# Mutating a nanobody against a DUF721 domain

The target is a DUF721 domain-containing protein from Candidatus Terrybacteria, possibly just one domain of it, and the binder is a 114-residue nanobody.

Target sequence: MGFLHLKQIIERERDAHPALREVGKIDGLRQAWETRGIALIPAPLQAHARSTVRLEAFRRECVVLRTEDASTAALLMMVRRDLLEVFRGHCPELSVRDVVIRHS

Starting nanobody: QVQLVESGGGLVQAGGSLRLSCAASGSTSGIILWGWYRQAPGKQRELVAAINSDGQTEYADSVKGRFTLSRDNAKNTVYLQMNSLKPEDTAVYYCNVLIGGFYWGQGTQVTVSS

Backbone model:
Amino acid sequence: MGFLHLKQIIERERDAHPALREVGKIDGLRQAWETRGIALIPAPLQAHARSTVRLEAFRRECVVLRTEDASTAALLMMVRRDLLEVFRGHCPELSVRDVVIRHS
Amino acid sequence: QVQLVESGGGLVQAGGSLRLSCAASGSTSGIILWGWYRQAPGKQRELVAAINSDGQTEYADSVKGRFTLSRDNAKNTVYLQMNSLKPEDTAVYYCNVLIGGFYWGQGTQVTVSS
Repeated sequence: MGFLHLKQIIERERDAHPALREVGKIDGLRQAWETRGIALIPAPLQAHARSTVRLEAFRRECVVLRTEDASTAALLMMVRRDLLEVFRGHCPELSVRDVVIRHS
Repeated sequence: QVQLVESGGGLVQAGGSLRLSCAASGSTSGIILWGWYRQAPGKQRELVAAINSDGQTEYADSVKGRFTLSRDNAKNTVYLQMNSLKPEDTAVYYCNVLIGGFYWGQGTQVTVSS
């Protein structure tokens, strides 16, 4: 009884707090990048890509990836369509529309 | 499986030109990305040029305007035309393709003397 009631309270509080909902979305998308998106980068370059690429945001149904490395940004842009399919497959409930690569 | 055969490397004077070739054989339908990478001694492998299935190309800033990537789909081959070569272009050049996973060639040495 107490555990079921607490679970319902936690879920209601999570749904009522937009920042917590956004964190949950970003965590799912970050997992998609770290487990499947990274495989679109050649293996010798993956360690560098892991250290320089951040999932910055999910806004207006677009996943925003940021990297300061120009080479990594170019590779991500070349496989942007395949990245989109990774995010859509991993997080279908988010209805991801596009992937945006920011170099800076 | 996909096999890659690189050719066209060699020794050239600064200001000269070379043309690298990378021919793919085997199960080549569905290649998503063709790329040329290079690695100088003691350095990390870096992207030089790439072309995707849509025909979009990208170049490293250091080679823009000097190198040109082209693709011959009938021969399953990409070419890297390297003009105005500089000593800093000296490296082993690797071709790769993305098709379900990455496949690499063995590399071809390019040496540019000043």

The site has two largely hydrophobic parts: target Ala39 to Leu45, where a short loop links helical segments, and a helical face running from Ala70 to Asp82, around Met78. Numbering is sequential along each chain, with no antibody scheme applied.

All structures and binding changes here are computed predictions, not measurements. Each step mutates the parent, meaning the best design so far, and is compared with it.

## CDR3 at the target loop, CDR2 at the helix

Step 1, p.Phe102Tyr in CDR3, is predicted to boost binding greatly. The binder's Phe102 rests against target Leu40, Ile41 and Pro42. Tyrosine keeps that packing and adds a hydrogen bond to the Leu40 backbone, although binder Tyr37 loses touch with target Leu75. A ring with a polar group plausibly suits a loop that offers both greasy side chains and exposed backbone. This variant becomes the parent.

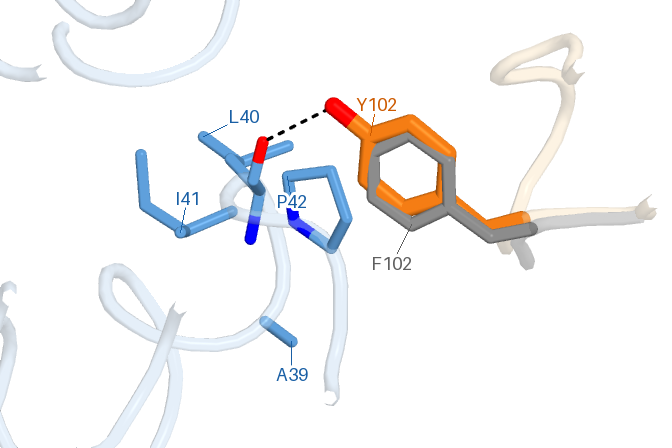
The p.Phe102Tyr mutation beside target Ala39 to Pro42, with the old side chain gray, the new one orange and the target blue. Only one of the repeated predictions is pictured each time, with dashes for its possible hydrogen bonds; the text goes by what most predictions agree on, which may be fewer bonds.

Step 2 combines p.Gln56Asn and p.Glu58Tyr in CDR2 with p.Tyr102Ser, and is predicted to diminish binding. Binder position 56 only brushes target Met78 either way, while Tyr58 keeps glutamate's contact with Ala74 but loses Met78. Ser102 gives up the hydrogen bond and merely grazes Pro42. The missing ring is a reasonable suspect, but the mutations are not separated here.

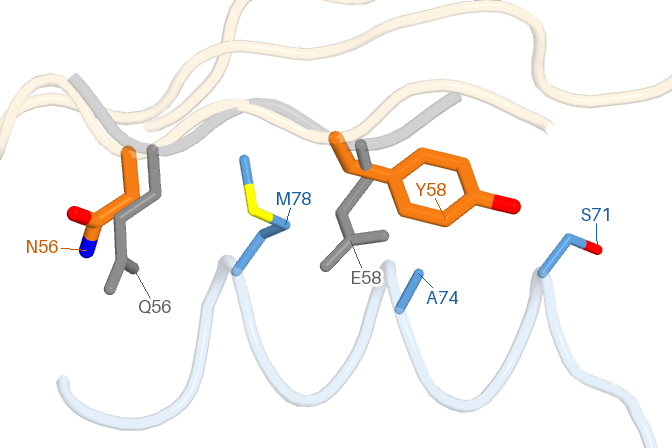
The p.Glu58Tyr and p.Gln56Asn mutations near target Ser71, Ala74 and Met78.

In step 3, p.Leu98Phe in CDR3 is predicted to diminish binding sharply. The binder's leucine only skims target Leu40 and Val79. Phenylalanine packs against Leu40, and binder Leu47 gains target Ser71, but binder Ile32 leaves Asp82 and Asn52 loses its hydrogen bond to the Met78 backbone. The new side chain may shift how the nanobody sits on the helix.

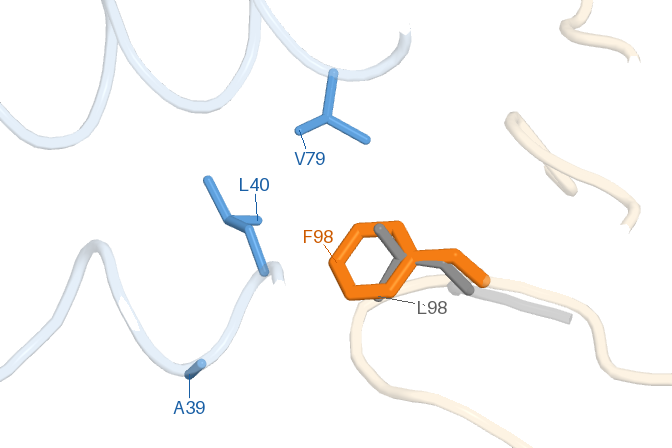
The p.Leu98Phe mutation with target Ala39, Leu40 and Val79.

Step 4 is p.Tyr102Val, also predicted to diminish binding greatly. No reliable complex emerges, so new contacts cannot be read. Valine is short and has no side-chain hydrogen-bond donor, so it probably cannot replace either of tyrosine's roles at the target loop.

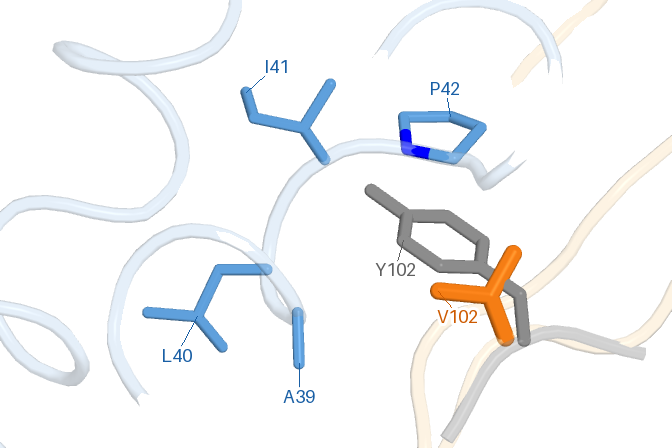
The p.Tyr102Val variant overlaid on the parent's pose, beside target Ala39 to Pro42.

With p.Thr57Ile in CDR2, step 5 is predicted to diminish binding substantially. Both side chains make only glancing contact with target Met78, so the contacts do not explain the drop.

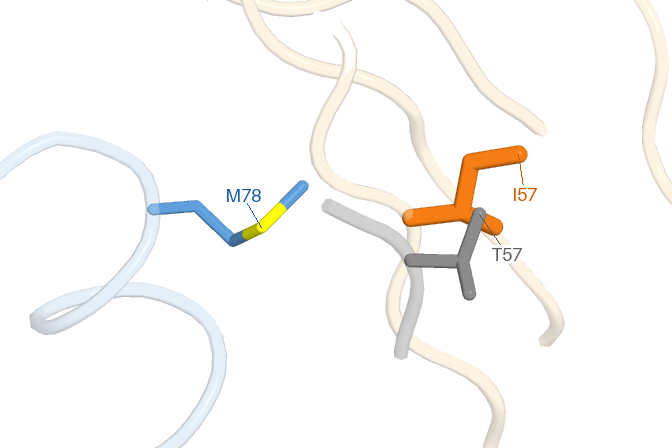
The p.Thr57Ile mutation near target Met78.

## Around target Met78, Arg81 and Leu40

Step 6 brings p.Leu33Phe in CDR1 together with p.Ile51Pro and p.Asn52Ser in CDR2, and the set is predicted to diminish binding severely. In the parent, binder Leu33 and Asn52 pack against target Met78, Asn52 bonds to its backbone, and Ile51 grazes it. The variant has no dependable pose. Extra bulk, a proline-constrained backbone or a shorter polar side chain could each be responsible.

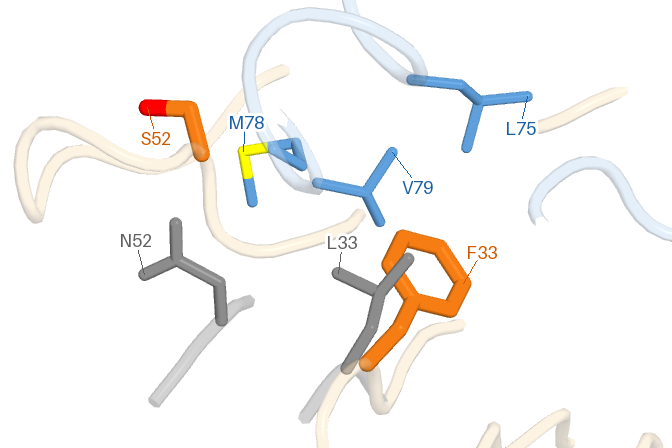
The p.Leu33Phe and p.Asn52Ser mutations overlaid on the parent's pose, near target Leu75, Met78 and Val79.

For step 7, p.Leu98Thr is predicted to diminish binding heavily. The model cannot place the nanobody with confidence. Threonine is smaller and more polar than leucine, so excess bulk cannot be the only way to upset this spot near target Leu40 and Val79.

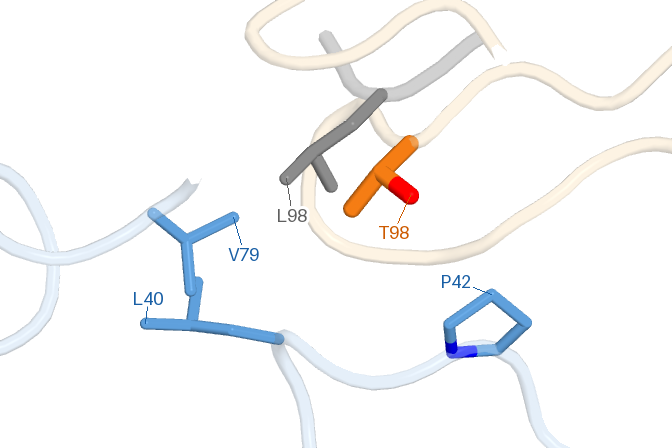
The p.Leu98Thr mutation with target Leu40, Pro42 and Val79.

Removing a side chain with p.Tyr102Gly in step 8 is predicted to diminish binding greatly. The pose is again uncertain. Glycine has nothing to lay against target Leu40, Ile41 and Pro42, and it may also loosen CDR3. Together with valine, it suggests that this position needs a ring's breadth.

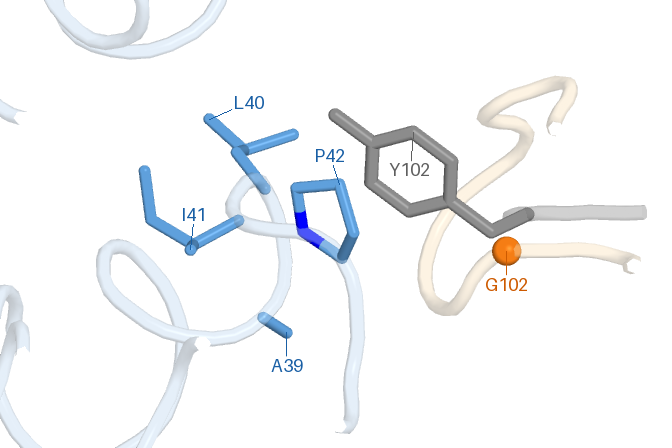
The p.Tyr102Gly mutation beside target Ala39 to Pro42.

Step 9, p.Asp54Ala in CDR2, is predicted to leave binding essentially unchanged. The binder's aspartate forms a salt bridge with target Arg81, whereas alanine makes no lasting contact. The bridge seems to contribute little, perhaps because water competes well for both charges. The parent keeps Asp54.

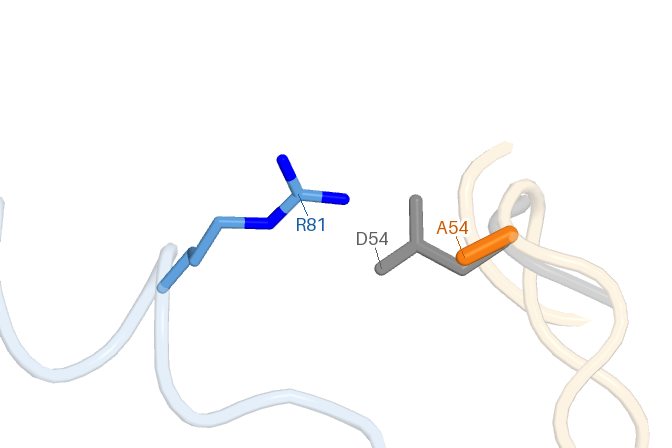
The p.Asp54Ala mutation near target Arg81.

In step 10, p.Leu98Met is predicted to diminish binding by a wide margin. Leucine's light contacts with target Leu40 and Val79 give way to a complex too uncertain to interpret. Methionine is similarly sized and hydrophobic, but unbranched and more flexible, which hints that leucine's particular shape matters.

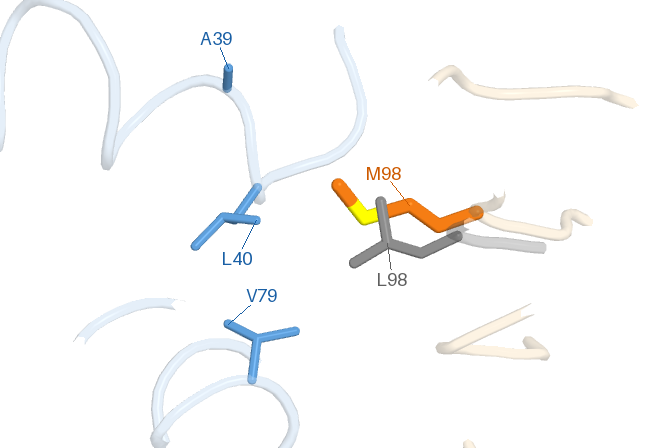
The p.Leu98Met mutation with target Ala39, Leu40 and Val79.

Step 11 joins p.Ile32Val in CDR1 with p.Glu58Lys and p.Leu98Asn, and is predicted to diminish binding steeply. The parent's Ile32 touches target Asp82, and its Glu58 lies against Ala74 and Met78, but the variant has no trustworthy pose. Earlier steps make the loss of Leu98 a suspect, though the trimmed side chain at 32 or the charge reversal at 58 may contribute.

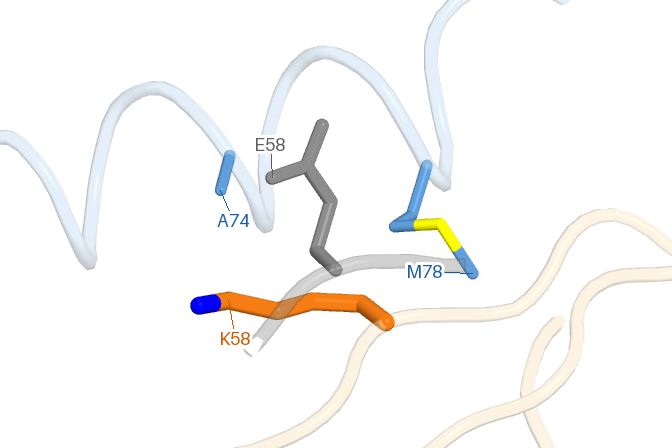
The p.Glu58Lys mutation near target Ala74 and Met78.

Step 12 makes p.Leu98Lys, which is predicted to diminish binding, though less drastically. Lysine packs against target Leu40, presumably through its hydrocarbon stem, while binder Tyr37 and Ala50 pick up Leu75 and Met78. As with phenylalanine, however, the contact from Ile32 to target Asp82 and the hydrogen bond from Asn52 to Met78 disappear. Leucine may be the best fit for seating the binder on both parts of the site at once.

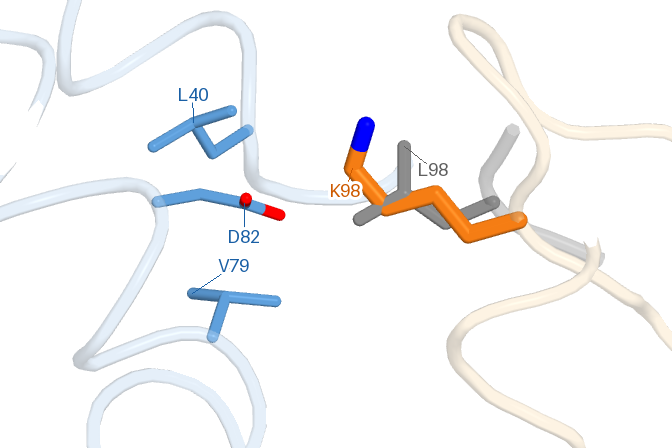
The p.Leu98Lys mutation with target Leu40, Val79 and Asp82.

## The loop backbone and the helix face

Step 13 combines p.Ser53Thr and p.Thr57Ile in CDR2 with p.Tyr102His, and is predicted to boost binding. Neither Thr53 nor Ile57 holds a steady target contact. His102 hydrogen-bonds to the backbone of target Ala39, Leu40 and Ile41 and packs against Ile41 and Pro42, while binder Leu33 gains Val79. Histidine's ring nitrogens suit exposed backbone, but no single mutation can be credited. Ile57, unfavorable alone in step 5, is tolerated in this company. All three mutations pass into the new parent.

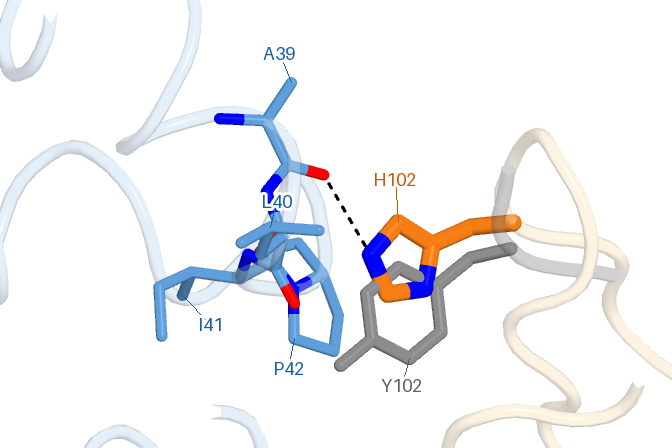
The p.Tyr102His mutation beside target Ala39 to Pro42.

On its own in step 14, p.Glu58Tyr is predicted to boost binding. Tyrosine keeps glutamate's contacts with target Ala74 and Met78 and also reaches Ser71. A broad ring probably covers this uncharged stretch of helix better than a carboxylate does. The same mutation was part of the losing set in step 2, which shows how little a combined result says about each member. Tyr58 is carried forward.

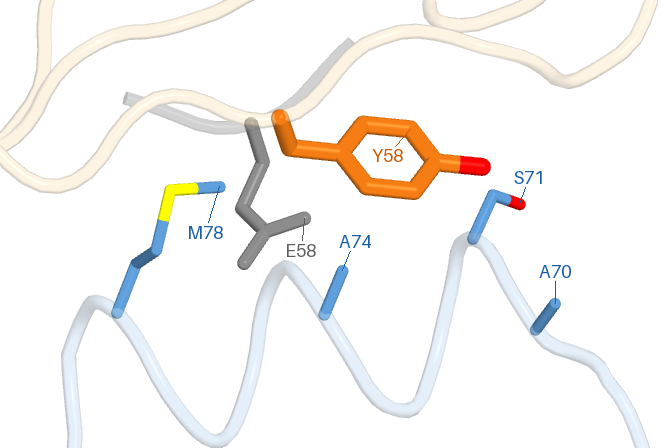
The p.Glu58Tyr mutation against target Ala70, Ser71, Ala74 and Met78.

Step 15, p.His102Tyr, is predicted to make little difference to binding. In this parent, histidine bonds to the backbone of target Ala39 and Leu40. Tyrosine keeps only the Leu40 bond, but both pack against Leu40, Ile41 and Pro42. Either polar ring seems to serve, so histidine's extra bonding is a doubtful explanation for step 13. His102 stays.

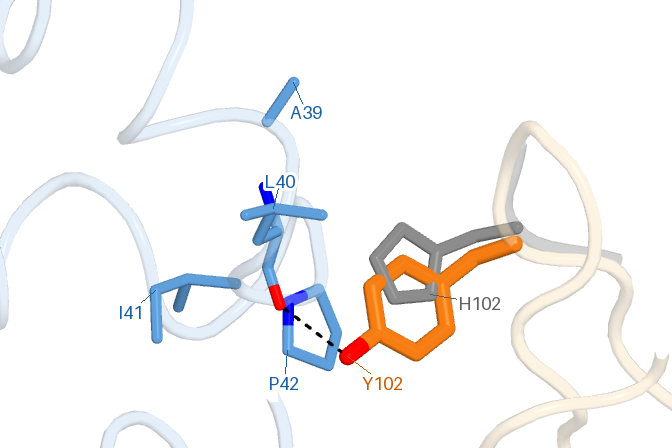
The p.His102Tyr mutation beside target Ala39 to Pro42.

In step 16, p.Tyr58Asp is predicted to diminish binding strongly. Aspartate still touches target Met78 but loses Ser71 and Ala74. It probably covers too little of the helix, and it places a charge where the target offers no obvious partner.

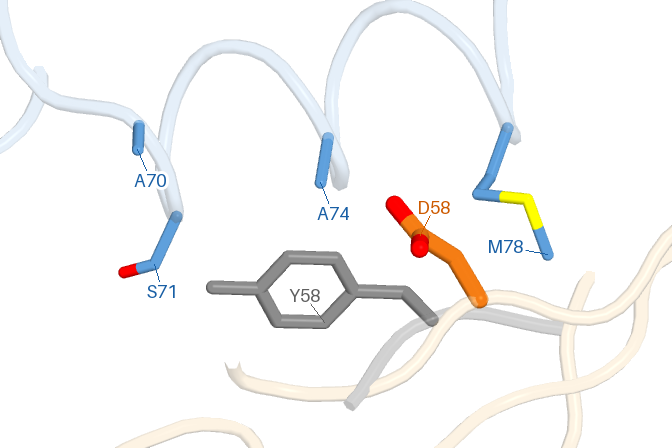
The p.Tyr58Asp mutation against target Ala70, Ser71, Ala74 and Met78.

With p.Leu33Pro, step 17 is predicted to diminish binding greatly. Proline keeps target Met78 but loses Val79. Binder Tyr37 gains Leu75, yet Ile32 leaves Asp82, Asn52 loses its bond to the Met78 backbone and Tyr58 leaves Ser71. Such scattered losses suggest that proline reshapes CDR1 or shifts the binder along the helix.

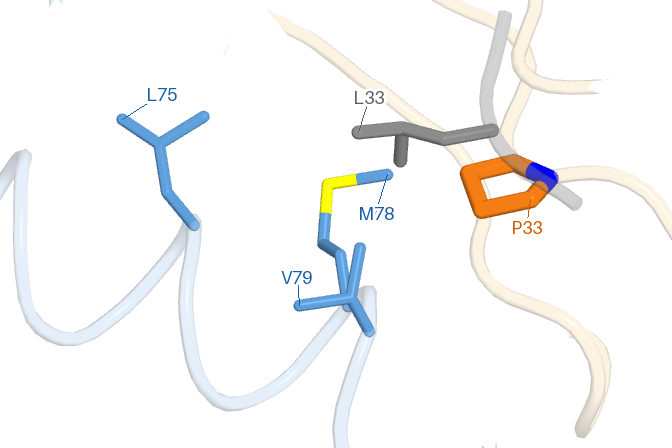
The p.Leu33Pro mutation near target Leu75, Met78 and Val79.

## What the target wants from a binder

The best design comes from step 14 and differs from the start by p.Ser53Thr, p.Thr57Ile, p.Glu58Tyr and p.Phe102His. Its modelled interface is confident, and it is predicted to bind far better than the starting nanobody.

Final nanobody: QVQLVESGGGLVQAGGSLRLSCAASGSTSGIILWGWYRQAPGKQRELVAAINTDGQIYYADSVKGRFTLSRDNAKNTVYLQMNSLKPEDTAVYYCNVLIGGHYWGQGTQVTVSS

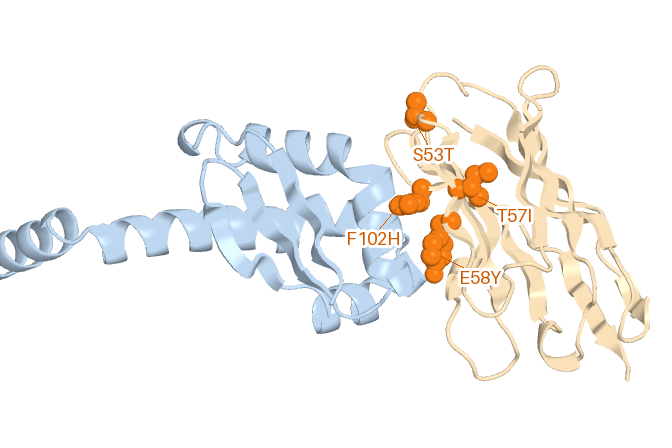
The whole final complex, with the target pale blue, the binder pale orange and side chains that differ from the start as orange spheres.

At the target loop, the predictions favor a hydrogen-bonding ring at binder position 102, either histidine or tyrosine, to cover Leu40 to Pro42 and engage the backbone. They favor leucine at binder position 98, which rests on target Leu40 in the final model and outperforms every replacement tried.

On the helix, they favor binder Tyr58 across Ser71, Ala74 and Met78, with Leu33 against Met78 and Val79. Binder Asn52's bond to the Met78 backbone and Ile32's contact with Asp82 look worth preserving, since several weaker predicted binders lose both, although neither is tested alone. The framework adds binder Tyr37, Arg45 and Trp104 around target Pro42 to Leu45, and Leu47 on Leu75, all left unmutated. The salt bridge from binder Asp54 to target Arg81 appears optional.

The predictions argue against small side chains at binder position 102, aspartate at 58, proline at 33, and replacing Leu98, even with another hydrophobic residue.